A tryptophan, the second of an adjacent pair near the N-terminus, stood out at this site on the UPF0235 protein BJ993_003877 from Nocardioidaceae. The binder was a nanobody, numbered sequentially along its chain rather than by an antibody scheme. Every structure and outcome here came from a model's prediction, and none from an experiment.

Target sequence: MEIEPDQPWWRPEQGSTTTWLLSVRVQPGASRTGVAGPTGPEGAELKVRLASPPVDGRANEELVRWLARELGVPRSAVTLVRGQTSRSKQLRIDTTNRRS

Starting nanobody: QVQLVESGGGLVQAGGSLRLSCAASRRTGSFAVMAWFRQAPGKEREFVAKIIIPFGVATYGDSVKGRFTISRDNAEYLVYLQMDSLKPEDTAVYYCAAGRNLRNTGIAESYDYWGQGTQVTVSS

Backbone model:
Amino acid sequence: MEIEPDQPWWRPEQGSTTTWLLSVRVQPGASRTGVAGPTGPEGAELKVRLASPPVDGRANEELVRWLARELGVPRSAVTLVRGQTSRSKQLRIDTTNRRS
Amino acid sequence: QVQLVESGGGLVQAGGSLRLSCAASRRTGSFAVMAWFRQAPGKEREFVAKIIIPFGVATYGDSVKGRFTISRDNAEYLVYLQMDSLKPEDTAVYYCAAGRNLRNTGIAESYDYWGQGTQVTVSS
Repeated sequence: MEIEPDQPWWRPEQGSTTTWLLSVRVQPGASRTGVAGPTGPEGAELKVRLASPPVDGRANEELVRWLARELGVPRSAVTLVRGQTSRSKQLRIDTTNRRS
Repeated sequence: QVQLVESGGGLVQAGGSLRLSCAASRRTGSFAVMAWFRQAPGKEREFVAKIIIPFGVATYGDSVKGRFTISRDNAEYLVYLQMDSLKPEDTAVYYCAAGRNLRNTGIAESYDYWGQGTQVTVSS
């Protein structure tokens, strides 16, 4: 029997002790970037409001910058792996150098 | 070397409130999850609440939803459980726990570190 993660939006990457996968649904055009909580069926995505214009590329830049700050990791540790042009995005996060 | 120490337990009347604290010897950002469990006499430990770190997302057991709130302090060495509208069935020893993974976090066996527990008694 395979053990399922409790948090489908935030889970360890298979085969790694330091890499995490994050599934988000972004909402650009907010006054401040922040977490709005789990959203969608079974809470599959973490809703994140972004303080960015709803234009190509800027939302992604703000998301990566904010995540690096929130997680205490370098920007290079945060990789957008799916959803470059979609509000539904998946990111890979390397926590090797996360500040304690 | 991780130490978790609970405080704030006691005797309270039904309908009352209590705030539990869990002091961690490391910043809570060192963990993937922190949680409260409780155990009444003759029963298995029961999941009460958890907070997913770093994002601060809280999840609650069905029996406490709407009455209990888990949070952490700005210095990130403390986790709290605010317990409102207490009922006699909330009587238990409450344990703080911390874990490094997010699998099966409703199960006590998934947690790496535990406090000694603090007694909460709710009288009718």

The starting design had no reliable pose on the target, so none of its residues had assignable contacts.

The first candidate carried S30G, in the nanobody's CDR1. Its predicted consequence was that binding held about level. Gly30, stripped of the serine side chain, made no lasting contact with the target, and the start remained the best design so far.

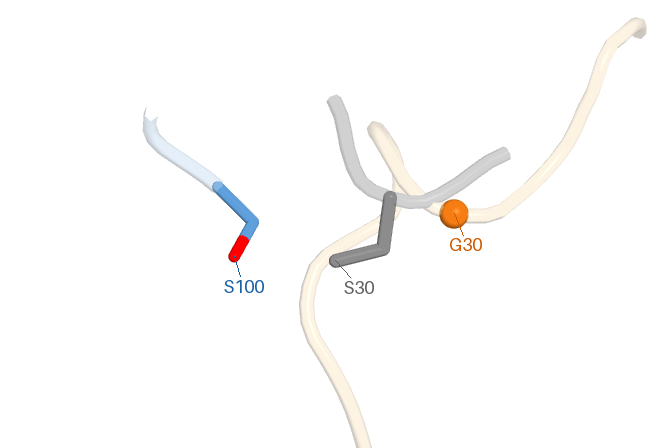
S30G beside target Ser100, with the old side chain in gray, the new one in orange and target residues in blue. Here and below, any dashes link polar atoms that lie close in one sampled model; the description keeps to bonds found in a majority of the models.

R27L/I52Y removed a charge from CDR1 and put a ring into CDR2, at positions with no known partners. Applied to the starting design, the pair was predicted to be binding-neutral. Leu27 found no steady partner, while Tyr52 lay against target Gln7 and Trp9, a contact that brought no evident gain.

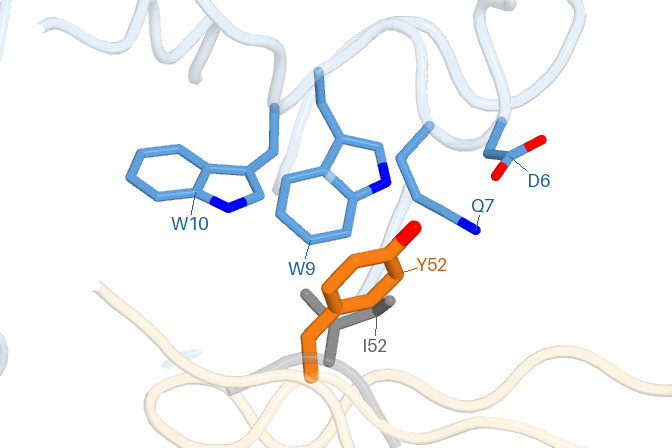
I52Y with target Asp6, Gln7, Trp9 and Trp10.

F55L/L102F traded an aromatic ring out of CDR2 and another into CDR3, where neither old residue had defined contacts. The annotation read: probably a neutral change in modelled binding. The pose stayed uncertain, and the pair was set aside.

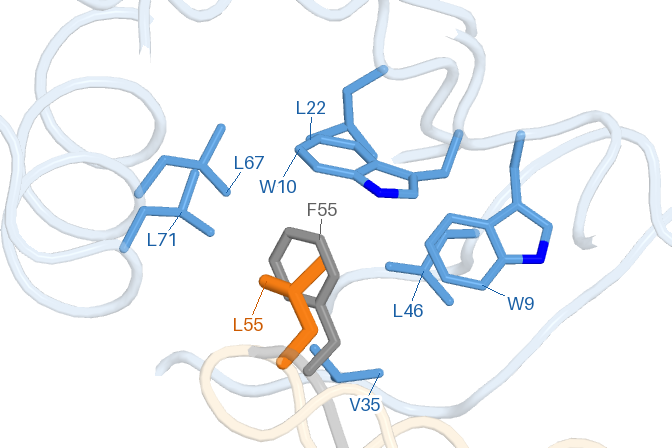
F55L among target Trp9, Trp10, Leu22, Val35, Leu46, Leu67 and Leu71.

F55Y/G106N added a hydroxyl in CDR2 and an amide in CDR3, again without known contacts to disturb. Here predicted binding worsened. No dependable pose emerged to explain why.

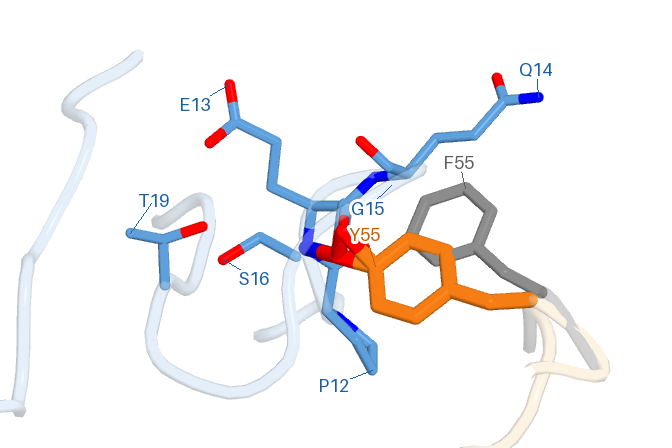
F55Y near target Pro12 to Ser16 and Thr19, with the old binder laid onto the new pose.

G29P/N104D constrained the CDR1 backbone and gave CDR3 a negative charge, both at residues not yet placed against the target. The pair was computed to be binding-neutral. The nanobody still failed to settle, and neither substitution was kept.

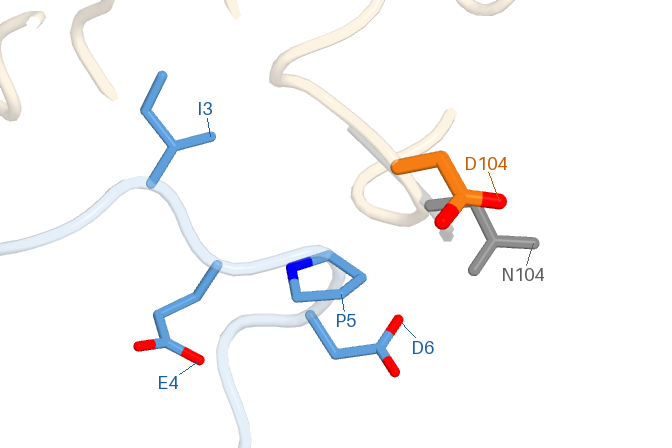
N104D beside target Ile3, Glu4, Pro5 and Asp6.

R100S/T105K moved a positive charge along CDR3, between positions without assigned partners. This was probably a worse binder, by prediction. With the pose unresolved, no contact could account for the decline.

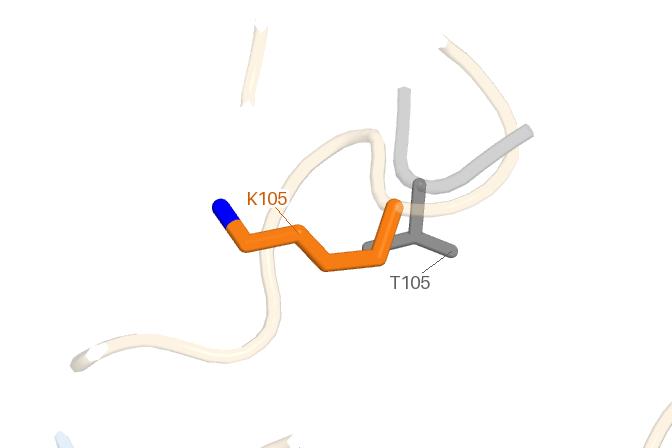
T105K with the old binder laid onto the new pose and no target residue close enough to draw.

S30Q put a longer polar side chain in place of the unassigned CDR1 serine. The expected consequence was that binding held. Gln30 produced no trustworthy pose, and the start stayed in place.

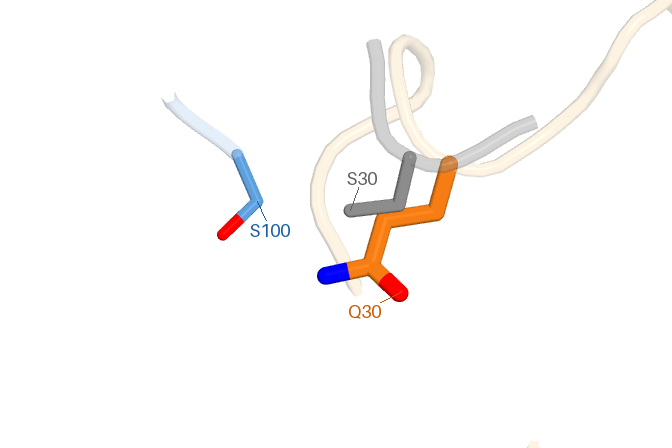
S30Q beside target Ser100.

L102F was next tested alone, replacing a CDR3 leucine that had no defined contacts. Applied to the best design so far, it strongly favored predicted binding and was carried forward. Phe102 packed against target Trp10 and Trp20, where a broad, flat ring probably fitted the indoles better than leucine could. The same substitution had gained nothing alongside F55L, which suggested that the nanobody also needed Phe55.

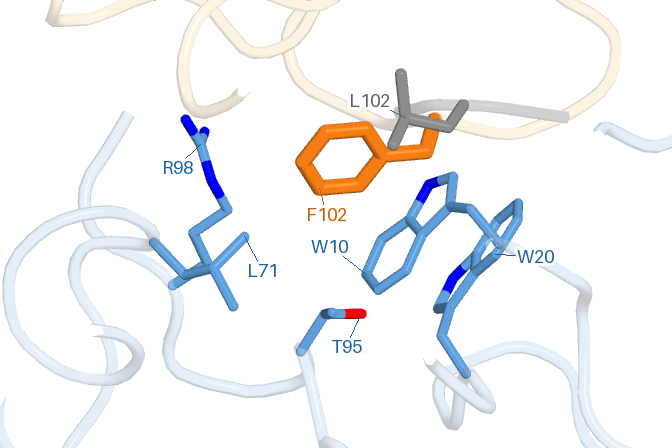
L102F among target Trp10, Trp20, Leu71, Thr95 and Arg98, with the old binder laid onto the new pose.

S30A/A32R altered CDR1, where Ser30 rested on target Ser100 and Ala32 grazed target Arg98. The annotation was: probably a much worse binder in the model. Ala30 only brushed Arg98, and Arg32 held no contact. The nanobody lost the backbone hydrogen bond from Phe31 to Arg98 and the packing of Ile52 on target Trp9, though Thr105 gained a backbone hydrogen bond to target Asp6. A bulky cation near Arg98 may have unseated the loop, but the substitutions were not separated.

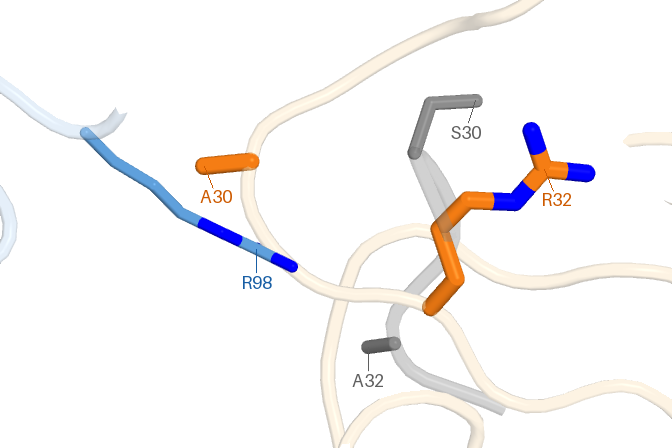
S30A/A32R near target Arg98, with the old binder laid onto the new pose.

R103Y/G106R changed CDR3, where Arg103 lightly touched target Ser16, Thr17 and Trp20 and Gly106 had no steady partner. Predicted binding held, and the pair was not adopted. Tyr103 packed on target Ile3, Thr17 and Trp20, Arg106 stayed free, and the nanobody's Asn104 hydrogen-bonded to the backbone of target Glu4. Added contacts did not amount to a better design.

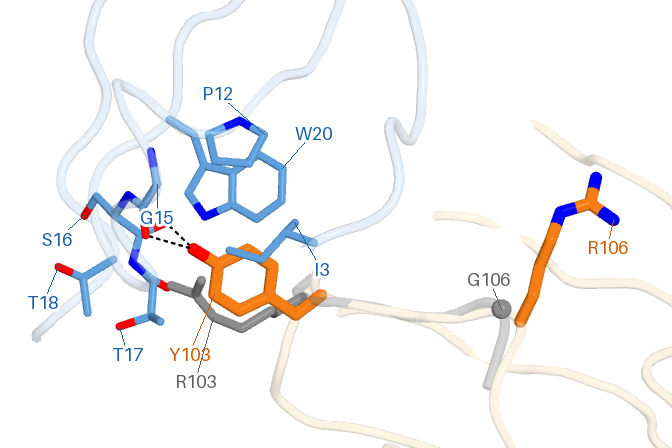
R103Y/G106R with target Ile3, Pro12, Ser16, Thr17 and Trp20 among the residues drawn.

P54H/F102V replaced the CDR2 proline that sat on target Leu71 and the CDR3 ring that lay on target Trp10 and Trp20. The pair strongly disfavored modelled binding, and the pose became unreliable. Valine was probably too short to span the tryptophans, and histidine may have suited the leucine poorly; either could have been responsible.

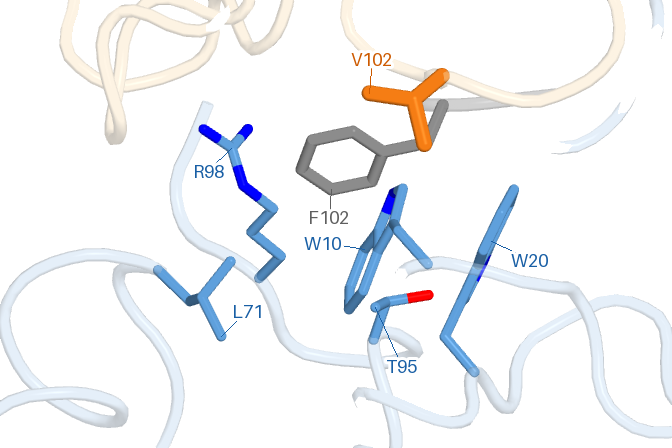
F102V among target Trp10, Trp20, Leu71, Thr95 and Arg98, with the variant laid onto the earlier design's pose.

R100T/G106R relocated an arginine within CDR3. The nanobody's Arg100 had skimmed target Arg98 and Ser100, while Gly106 had no regular contact. The prediction read: probably a better binder, and the pair joined the best design so far. Thr100 still grazed Arg98, and Arg106 packed on target Glu4. Moving positive charge away from a target arginine and toward the acidic N-terminal stretch plausibly helped, although neither substitution was tested alone and G106R had brought no gain with R103Y.

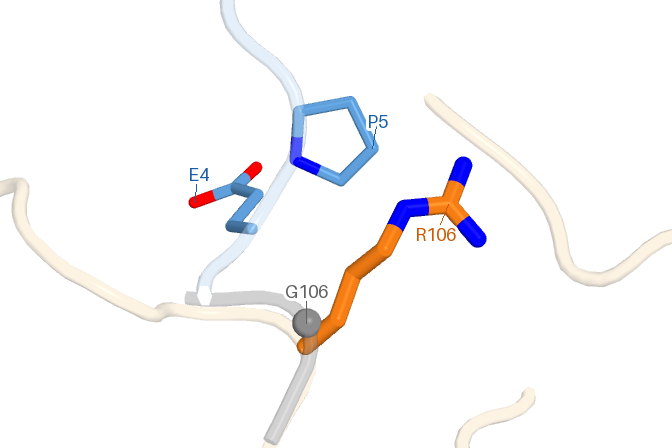
G106R beside target Glu4 and Pro5.

I52M/S110G changed a CDR2 isoleucine in glancing contact with target Gln7, Trp9 and Trp10, and a CDR3 serine with no steady partner. Computed binding improved, and both were kept. Met52 packed on Trp9 and Trp10, while Gly110 stayed off the target. Nearby, the nanobody's Phe55 gained target Trp66 and Leu67, and its Pro54 lost target Glu70. Flexible, unbranched methionine may have let CDR2 sit more snugly, but a contribution from the glycine could not be excluded.

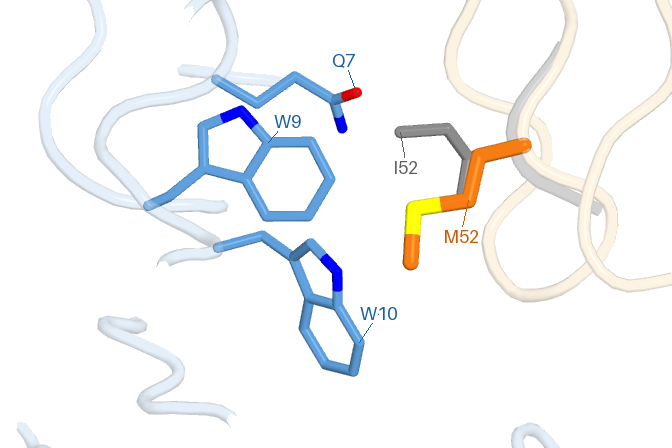
I52M with target Gln7, Trp9 and Trp10.

P54Q replaced only the CDR2 proline resting on the target's helical Leu71. Applied to the best design so far, it heavily disfavored predicted binding. Gln54 kept no stable contact and the pose shifted, breaking the Phe31 backbone hydrogen bond to target Arg98 and pulling Phe102 off target Thr95 and Arg98. Proline probably both shaped the loop and offered a compact nonpolar surface, which neither glutamine nor the earlier histidine would reproduce.

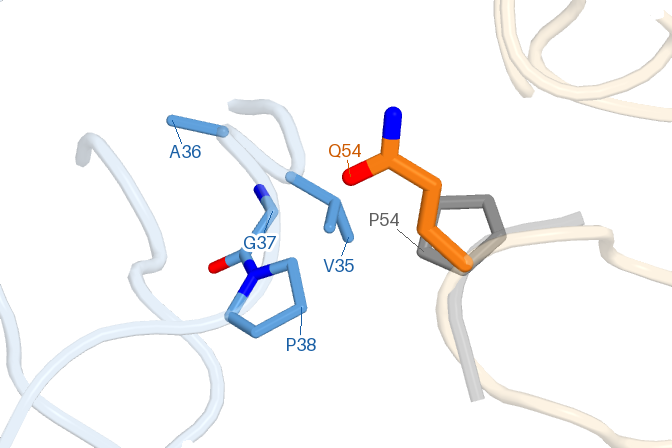
P54Q near target Val35, Ala36, Gly37 and Pro38, with the old binder laid onto the new pose.

F55Y/N104K modified the CDR2 ring enclosed by target Trp9, Trp10, Val35, Leu46, Trp66, Leu67 and Leu71, along with a CDR3 asparagine that brushed target Met1 and Glu2. It was annotated as probably a far weaker binder in the prediction. No credible pose survived. Burying a hydroxyl in so nonpolar a pocket would be costly, which fitted both Tyr55 candidates, though each carried a second substitution.

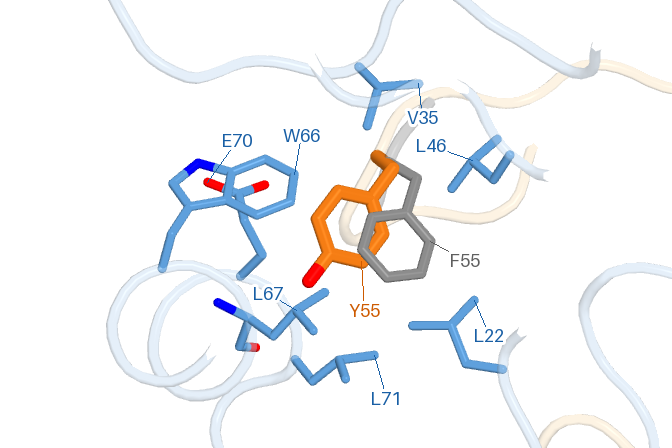
F55Y among target Leu22, Val35, Leu46, Trp66, Leu67, Glu70 and Leu71, with the variant laid onto the earlier design's pose.

F102L restored leucine where the CDR3 ring contacted target Trp10, Trp20, Thr95 and Arg98. Predicted binding worsened sharply, and the nanobody lost its defined pose. The intervening gains evidently could not replace the ring, and hydrophobicity alone seemed insufficient here.

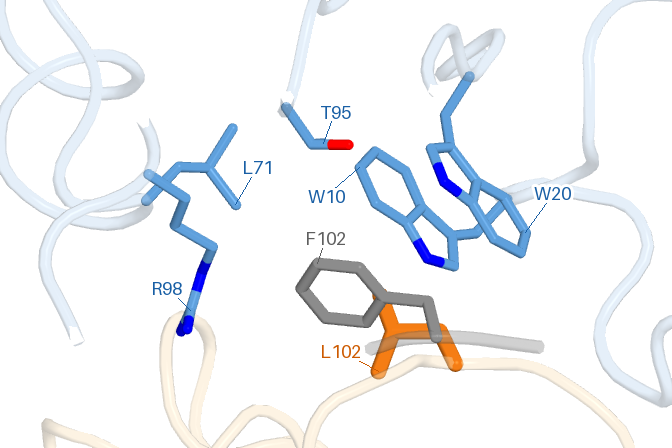
F102L among target Trp10, Trp20, Leu71, Thr95 and Arg98.

F55I put a branched aliphatic side chain in place of the CDR2 ring held between the target's tryptophan pair, Val35, Leu46 and helix. This substitution strongly disfavored computed binding and left no reliable pose. Like leucine before it, isoleucine probably lacked the reach and flat shape to fill the pocket.

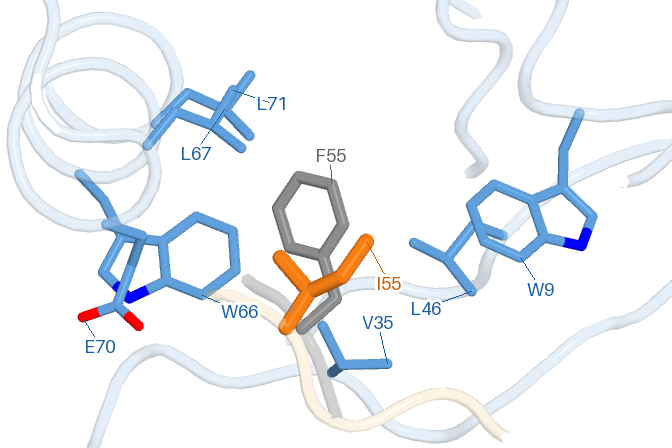
F55I among target Trp9, Val35, Leu46, Trp66, Leu67, Glu70 and Leu71.

The best design overall carried I52M/R100T/L102F/G106R/S110G. It had a confidently modelled interface and was predicted to bind far better than the start.

Final nanobody: QVQLVESGGGLVQAGGSLRLSCAASRRTGSFAVMAWFRQAPGKEREFVAKIMIPFGVATYGDSVKGRFTISRDNAEYLVYLQMDSLKPEDTAVYYCAAGTNFRNTRIAEGYDYWGQGTQVTVSS

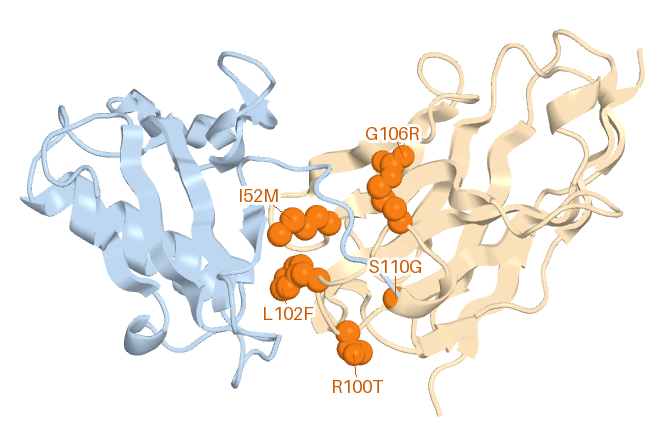
The whole final complex, with the target in pale blue, the binder in pale orange and side chains that differ from the start as orange spheres.

The predictions favored a binder with two phenylalanines flanking target Trp10. Phe55 filled the nonpolar pocket running from the tryptophan pair to the helix, and Phe102 lay against Trp10, Trp20, Thr95 and Arg98. Around them, the models favored a compact, rigid Pro54 on target Leu71, with nonpolar Met52 on the tryptophan pair and Val57 on target Trp9 and Pro38.

Polar contacts lined the rim. The nanobody's Lys50 and Arg106 formed salt bridges with target Asp6, and its Arg103 packed on target Thr17 and Trp20 while hydrogen-bonding to the Thr17 backbone. In CDR1, Ser30 and Phe31 made backbone hydrogen bonds to target Ser100 and Arg98, respectively.

The predictions argued against aliphatic replacements for either phenylalanine and against a polar residue at binder position 54. Less certainly, they also disfavored a hydroxyl on the ring at binder position 55 and positive charge placed near target Arg98.